Student: The target is the peptidoglycan binding-like domain-containing protein from Streptococcus pneumoniae.

Target sequence: MVDRARMLLVQHFLHAFGILHNAPDGSWGPISINACKFYQAHNNLQQTGLPDEATFVSIVNKSFLAGSR

Starting nanobody, numbered sequentially along the chain: EVQLVESGGGLVQPGGSLRLSCAASGRTSSIFAVGWFRQAPGKGRELVASILWKQGLTYYPDSVEGRFTISRDNAKRMVYLQMNSLRAEDTAVYYCAAVTLVGVRGGYSYWGQGTQVTVSS

A model of the two together, with the target as the first chain:
Amino acid sequence: MVDRARMLLVQHFLHAFGILHNAPDGSWGPISINACKFYQAHNNLQQTGLPDEATFVSIVNKSFLAGSR
Amino acid sequence: EVQLVESGGGLVQPGGSLRLSCAASGRTSSIFAVGWFRQAPGKGRELVASILWKQGLTYYPDSVEGRFTISRDNAKRMVYLQMNSLRAEDTAVYYCAAVTLVGVRGGYSYWGQGTQVTVSS
């Protein structure tokens, strides 16, 4: 289980990606679950809807590595 | 548009500490997040810490949790990685990277040249 700060961290990335439409607030309700599942589905992750370790690593790596040359 | 320069690498004994610095220049106001990555010989690049530039929120993988601390000083355009309780497996080239926001798909990333950290007796 992750704490509120880590939930907020993931929400900021998903919001920056345009997947989470509501402002990050640290609450992991249906909107955050759905945004997380959308990310997971498109990145070949288990669709848990939770900001688990694999999802955190994928999100951060995608942010830094996608625009790299 | 953003340039990054790492410093602070070197040779340290197991159990020791080292502080890496990353100086950012250019359009640093566009930075969304900064991360430290490491790459050991024959391995891929691995994230070891990240921080949201504006919010100050941090992330660490389990392998370094409790030993590494990322921080930033937005006024000085600096990001730091404090590495404590160093182990031989921490030996790698460490890279500072920044992500800027462009549109809805994230943004461009910028990378420093890397700084070597060697943990050996």

Every structure and binding outcome here is a computational prediction, not a measurement.

The binder's G106, in CDR3, only grazes target F17. Does G106I weaken or strengthen predicted binding?

Tutor: It strengthens it in the prediction, and this variant becomes the current lead. I106 packs against target A16 and F17 and forms a backbone hydrogen bond with A16. Binder A33 also gains contact with target F64, and binder R105 with target G18. Replacing glycine probably steadies the loop while covering nonpolar surface.

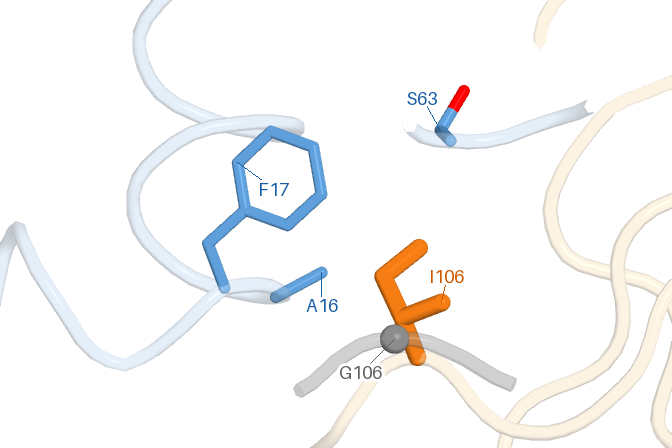
G106I beside target A16, F17 and S63, with the old side chain gray, the new one orange and target residues blue. Dashes in these pictures mark polar contacts in a single prediction; a bond that most other predictions lack is treated as absent in the text.

Student: Y59, in CDR2, rests against target E53 and F56 and hydrogen-bonds to E53. Could Y59M boost binding?

Tutor: Yes, a boost is predicted, and M59 joins the lead. It gives up that hydrogen bond and packs against target R6, L9 and F56. Elsewhere, binder A33 meets target F13, D62 meets E53, and S109 gains a backbone hydrogen bond with G67. Flexible methionine may fit between these helices better than a rigid ring.

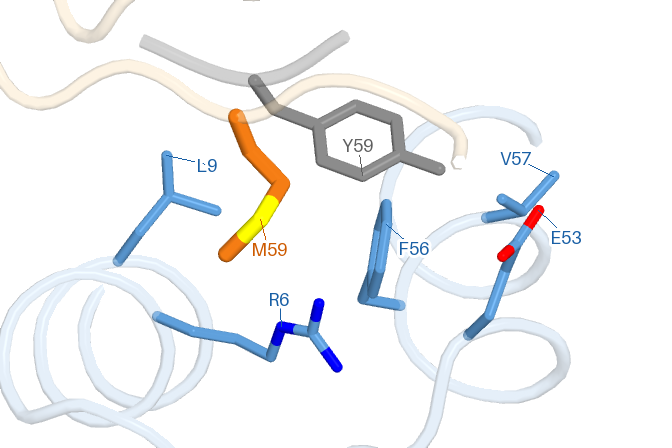
Y59M with target R6, L9, E53, F56 and V57.

Student: Nearby, binder L57 touches target L8 and L9. Does L57I make the binder less effective?

Tutor: No, it is predicted to be about equally effective, so the lead keeps leucine. I57 adds target A5, while binder M59 loses target L9. This looks like an even trade of hydrophobic contacts.

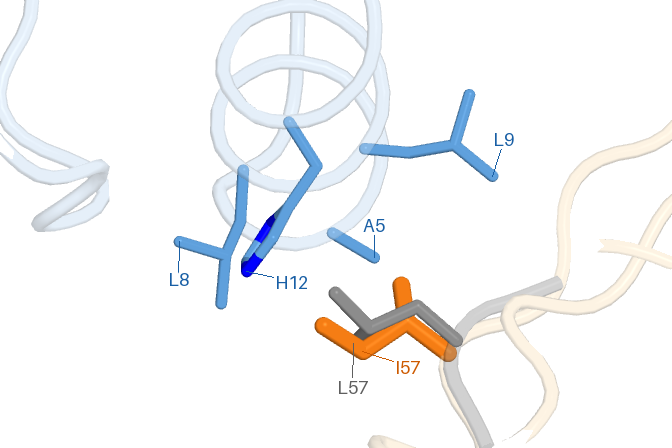
L57I with target A5, L8, L9 and H12.

Student: V104, in CDR3, just brushes target H15 and A16. Does V104T reduce predicted affinity?

Tutor: No, it leaves predicted affinity about as is, and the lead is unchanged. Threonine brushes the same residues. So peripheral a position probably gains or loses little from a hydroxyl.

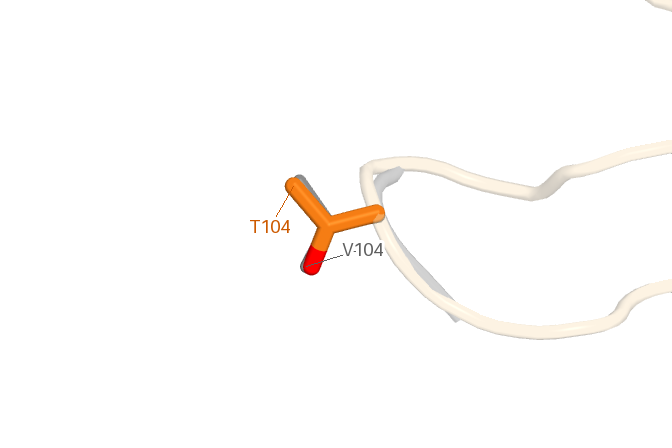
V104T, with no target residue near enough to be drawn.

Student: A97, at the base of CDR3, packs against target F64. Does A97I weaken or strengthen binding?

Tutor: It weakens it in the prediction, so alanine stays. I97 still touches F64 and finds no new partner. The larger, branched side chain may crowd the space that ring occupies.

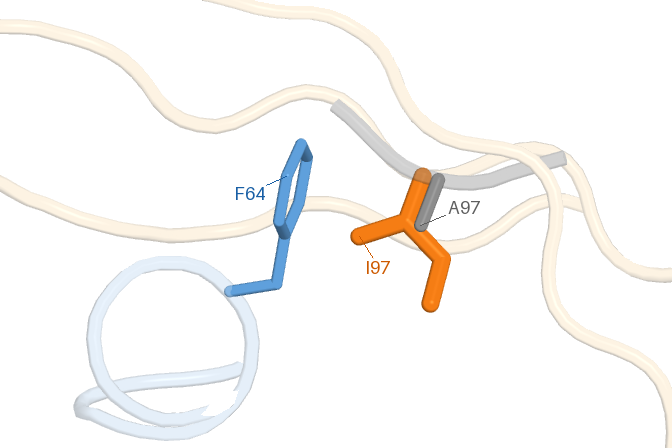
A97I with target F64.

Student: Take L57I, T58A and V104T together. Binder L57 contacts target L8 and L9, T58 grazes L9, and V104 grazes H15 and A16. Could the combination boost binding?

Tutor: Yes, predicted binding improves, and all three enter the lead. I57 packs against target A5 and L8, A58 skims A5 and L9, and T104 remains peripheral. Binder L47 and P61 gain target F56, while M59 swaps L9 for A5, suggesting that this side of the binder settles differently. L57I and V104T were each neutral alone, but T58A has no separate test, so its effect can't be told apart from that of the combination.

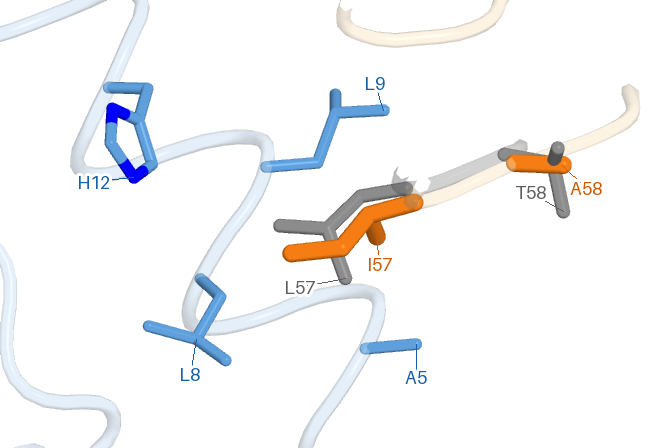
L57I and T58A with target A5, L8, L9 and H12.

Student: Binder M59 now lies against target A5, R6 and F56. Does going back with M59Y make the binder less effective?

Tutor: Yes, it is predicted to be less effective, and methionine stays. Tyrosine keeps those partners, adds target D3 and hydrogen-bonds to R6, while binder D62 forms a salt bridge with R6. These added contacts don't explain the decline, though it agrees with the earlier preference for methionine.

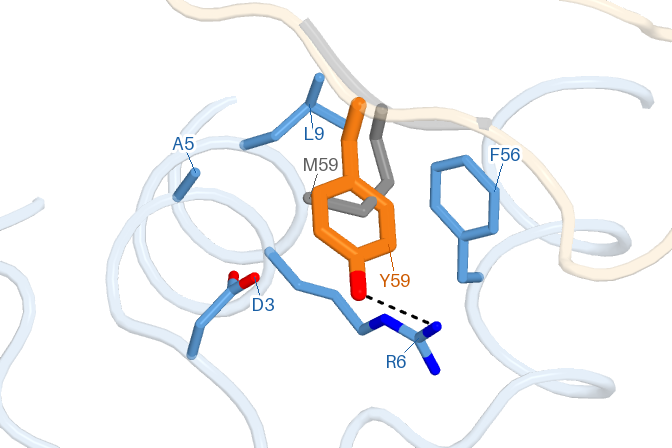
M59Y with target D3, A5, R6, L9 and F56.

Student: R105, in CDR3, leans on target G18. Does R105N reduce affinity?

Tutor: No, computed affinity is about the same, and the lead keeps arginine. N105 only skims target H15, A16 and G18, so the long, charged side chain apparently contributes little.

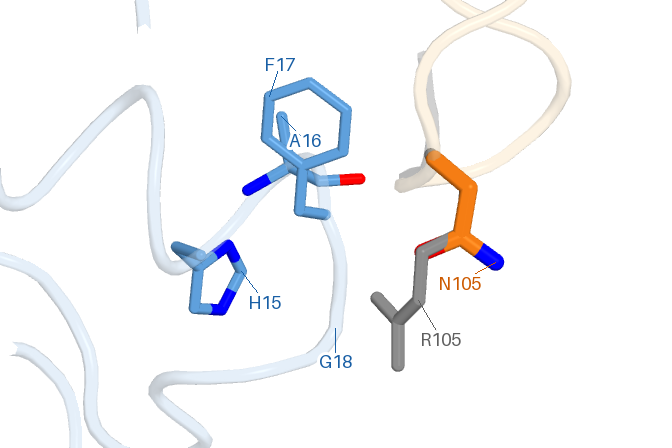
R105N with target H15, A16, F17 and G18.

Student: Binder I106 packs against target A16 and F17, with a backbone hydrogen bond to A16. Does I106N weaken or strengthen binding?

Tutor: Neither; predicted binding is steady, and isoleucine stays. Asparagine preserves those interactions and adds hydrogen bonds to target S63, including its backbone. They may just offset the cost of taking a polar group out of water.

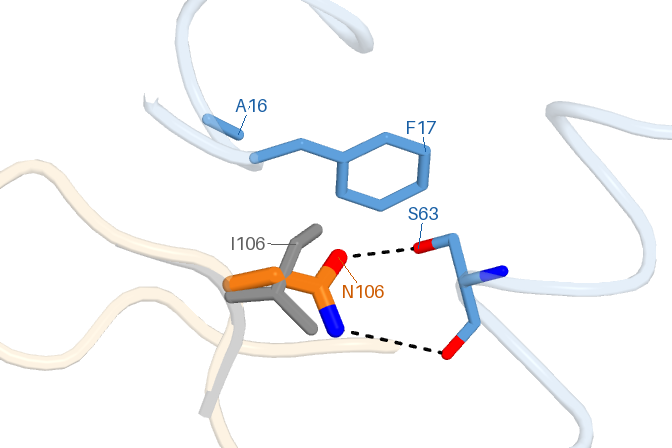
I106N with target A16, F17 and S63.

Student: Could I106M, at that same contact with target A16 and F17, boost binding?

Tutor: No, binding is expected to stay level, and the lead stands. M106 keeps both contacts and reaches target S63. Isoleucine, asparagine and methionine all make the backbone bond to A16, so that bond and some packing may matter more than side-chain identity.

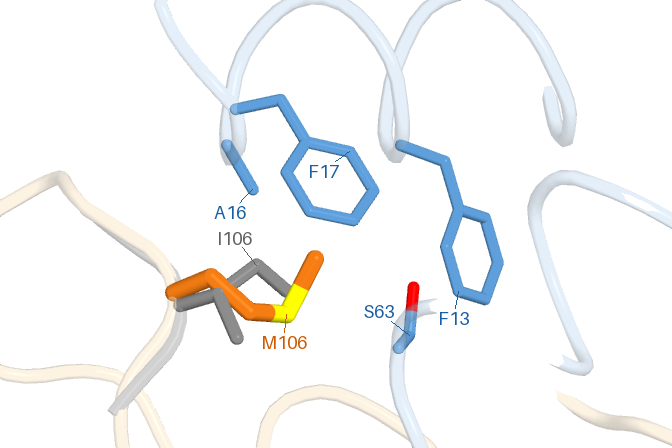
I106M with target F13, A16, F17 and S63.

Student: A33, in CDR1, touches target F13. Does A33G make the binder less effective?

Tutor: Yes, far less effective by prediction, so it is dropped. The variant has no reliable bound arrangement from which to read contacts. Losing the methyl group could leave a gap beside F13 or loosen the loop.

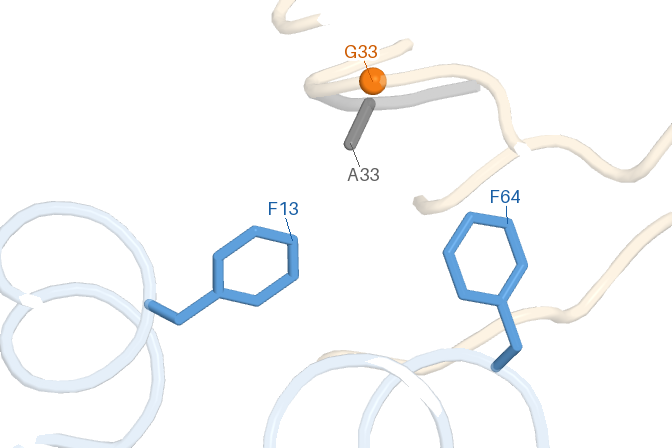
A33G laid onto the earlier design's pose, with target F13 and F64.

Student: Next come I57L, G107L and Y108R together. Binder I57 contacts target A5 and L8, G107 grazes G67, and Y108 packs against G67 and R69, hydrogen-bonding to R69. Do they reduce affinity?

Tutor: Yes, they reduce predicted affinity, and none is kept. L57 returns to target L8 and L9, while L107 and R108 hold no lasting contact. Binder L47 and P61 lose target F56, and M59 loses A5, though V99 and I106 gain S63. Arginine may be repelled by target R69, but no single mutation can be blamed.

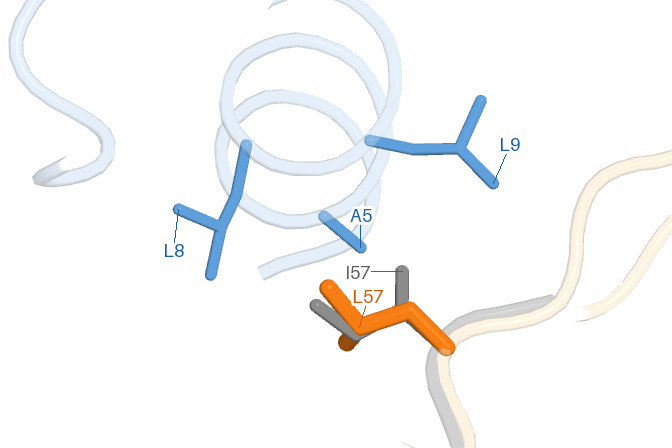
I57L with target A5, L8 and L9.

Student: Consider A97V, Y108D and S109G. Binder A97 touches target F64, and Y108 holds G67 and R69. S109 packs against F64 and hydrogen-bonds to the backbone of F64, G67 and S68. Does this set weaken or strengthen binding?

Tutor: It weakens modelled binding, so the lead is unchanged. V97 still touches F64, but D108 has no persistent contact despite its charge complementing R69, and G109 merely skims G67 and S68. A lost grip on the target's tail is plausible, as is crowding at 97; this variant can't separate them.

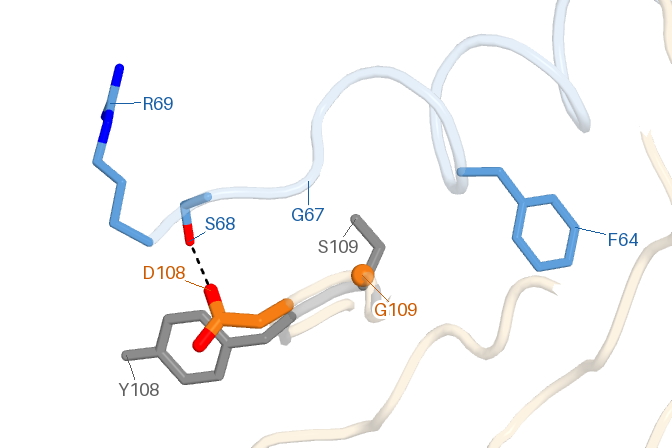
S109G and Y108D with target F64, G67, S68 and R69.

Student: Back at binder A33, against target F13, could A33L boost binding?

Tutor: No, it is predicted to reduce binding greatly, and alanine stays. Again no dependable pose emerges. With both glycine and leucine faring so poorly, the site seems to need a methyl group and have little room for more.

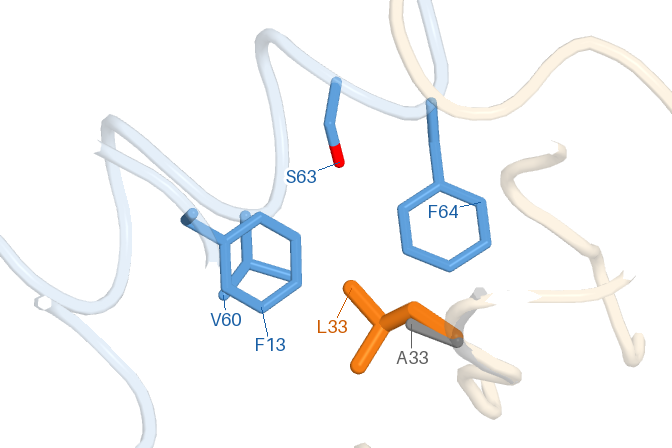
A33L laid onto the earlier design's pose, with target F13, V60, S63 and F64.

Student: Its CDR1 neighbour V34 hardly reaches target F64. Does V34I make the binder less effective?

Tutor: No, it is expected to be equally effective, and valine stays. I34 is just as marginal, although binder I106 picks up target S63. This side chain probably faces mostly into the nanobody.

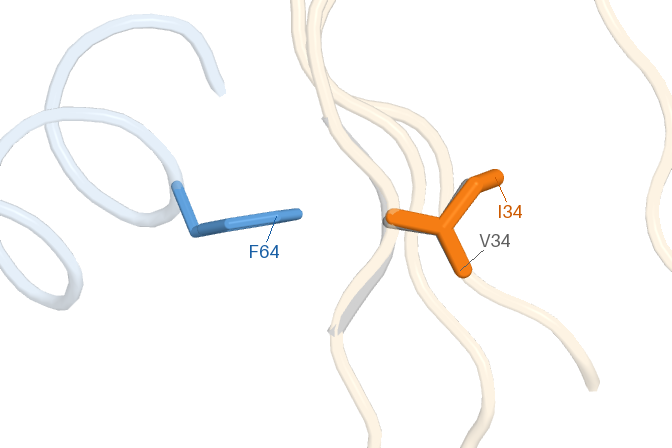
V34I with target F64.

Student: Does M59W, replacing the methionine against target A5, R6 and F56, reduce affinity?

Tutor: Yes, predicted affinity falls sharply, and it is set aside. W59 contacts target R6, E53, F56 and V57 but loses A5, and binder P61 loses F56. As with tyrosine, a rigid ring seems to suit this spot poorly, and the larger one may push its neighbours away.

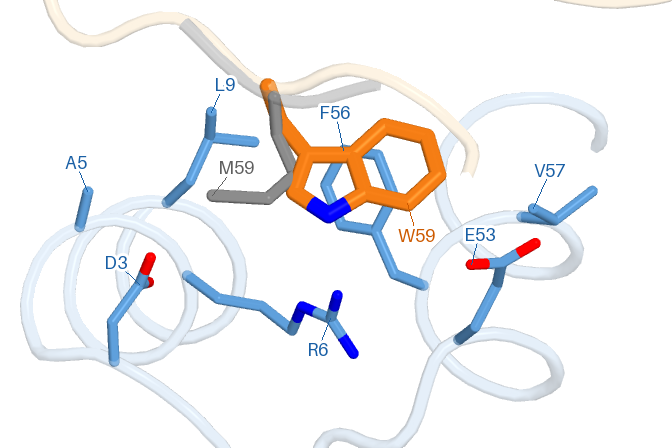
M59W with target D3, A5, R6, L9, E53, F56 and V57.

Student: Binder I57 sits on target A5 and L8. Does I57M weaken or strengthen binding?

Tutor: It weakens predicted binding, so isoleucine stays. M57 retains only L8. Branched isoleucine and leucine both cover more of this helix, which may explain their advantage.

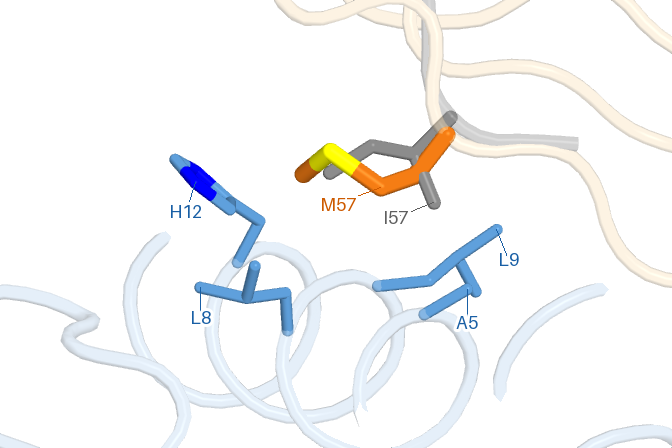
I57M with target A5, L8, L9 and H12.

Student: L52, in CDR2, packs against target L9, H12 and F13. Could L52Q boost binding?

Tutor: No, computed binding drops steeply, and leucine stays. Glutamine keeps only H12. Binder I57 and M59 pick up target L9, but L47 and P61 lose F56. A polar amide is probably a poor partner for the hydrophobic L9 and F13.

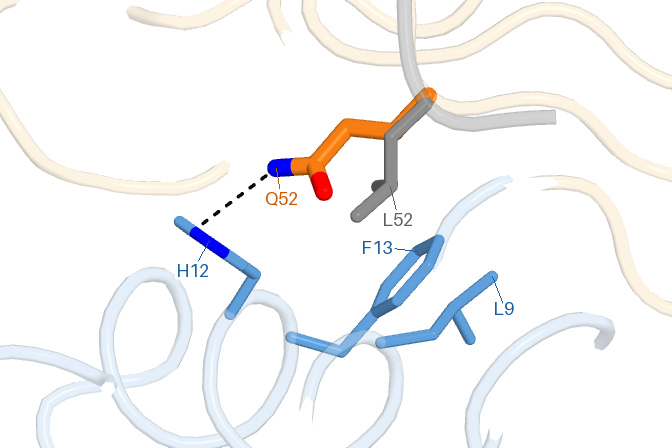
L52Q with target L9, H12 and F13.

Student: Does L52K, at that same patch of target L9, H12 and F13, make the binder less effective?

Tutor: Yes, far less effective in the prediction, and it isn't kept. Lysine also retains only H12, and new contacts from binder I106 to target S63 and W111 to L65 don't compensate. Both substitutions suggest that this site needs a nonpolar side chain.

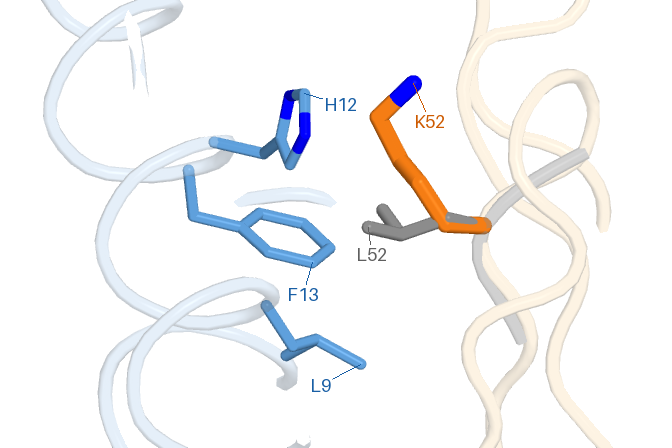
L52K with target L9, H12 and F13.

Student: Which design comes out best overall?

Tutor: The current lead, carrying L57I, T58A, Y59M, V104T and G106I. It is predicted to bind far better than the starting nanobody, with a confidently modelled interface.

Final sequence: EVQLVESGGGLVQPGGSLRLSCAASGRTSSIFAVGWFRQAPGKGRELVASILWKQGIAMYPDSVEGRFTISRDNAKRMVYLQMNSLRAEDTAVYYCAAVTLVGTRIGYSYWGQGTQVTVSS

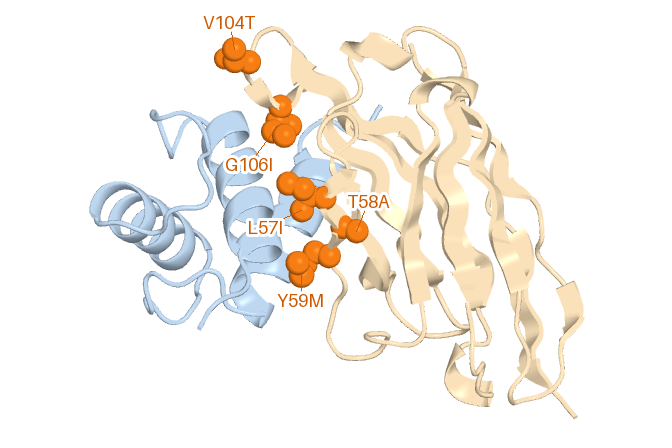
The final complex, with the target pale blue, the binder pale orange and side chains that differ from the start as orange spheres.

Student: So what does this target want from a binder?

Tutor: The predictions favor closely fitted, mostly nonpolar contacts along its helices. They favor leucine at binder 52 against target L9, H12 and F13, and alanine at 33 against F13. A branched hydrophobic residue at 57 covers target A5 and L8, and flexible methionine at 59 spans A5, R6 and F56. Small alanine at 97 suits target F64. Binder F32, F37, L47 and V99 also pack against these helices, though they are never varied.

At 106, isoleucine, asparagine and methionine all serve, each with a backbone bond to target A16. Y108 and S109 hold the target's tail and seem worth keeping, although they change only alongside other mutations. Positions 34, 104 and 105 tolerate the substitutions tried.

The predictions disfavor polar or charged residues at 52, glycine or leucine at 33, aromatic rings at 59, methionine at 57, added bulk at 97 and glycine at 106. Extra hydrogen bonds alone don't assure better predicted binding; fit appears to count for more.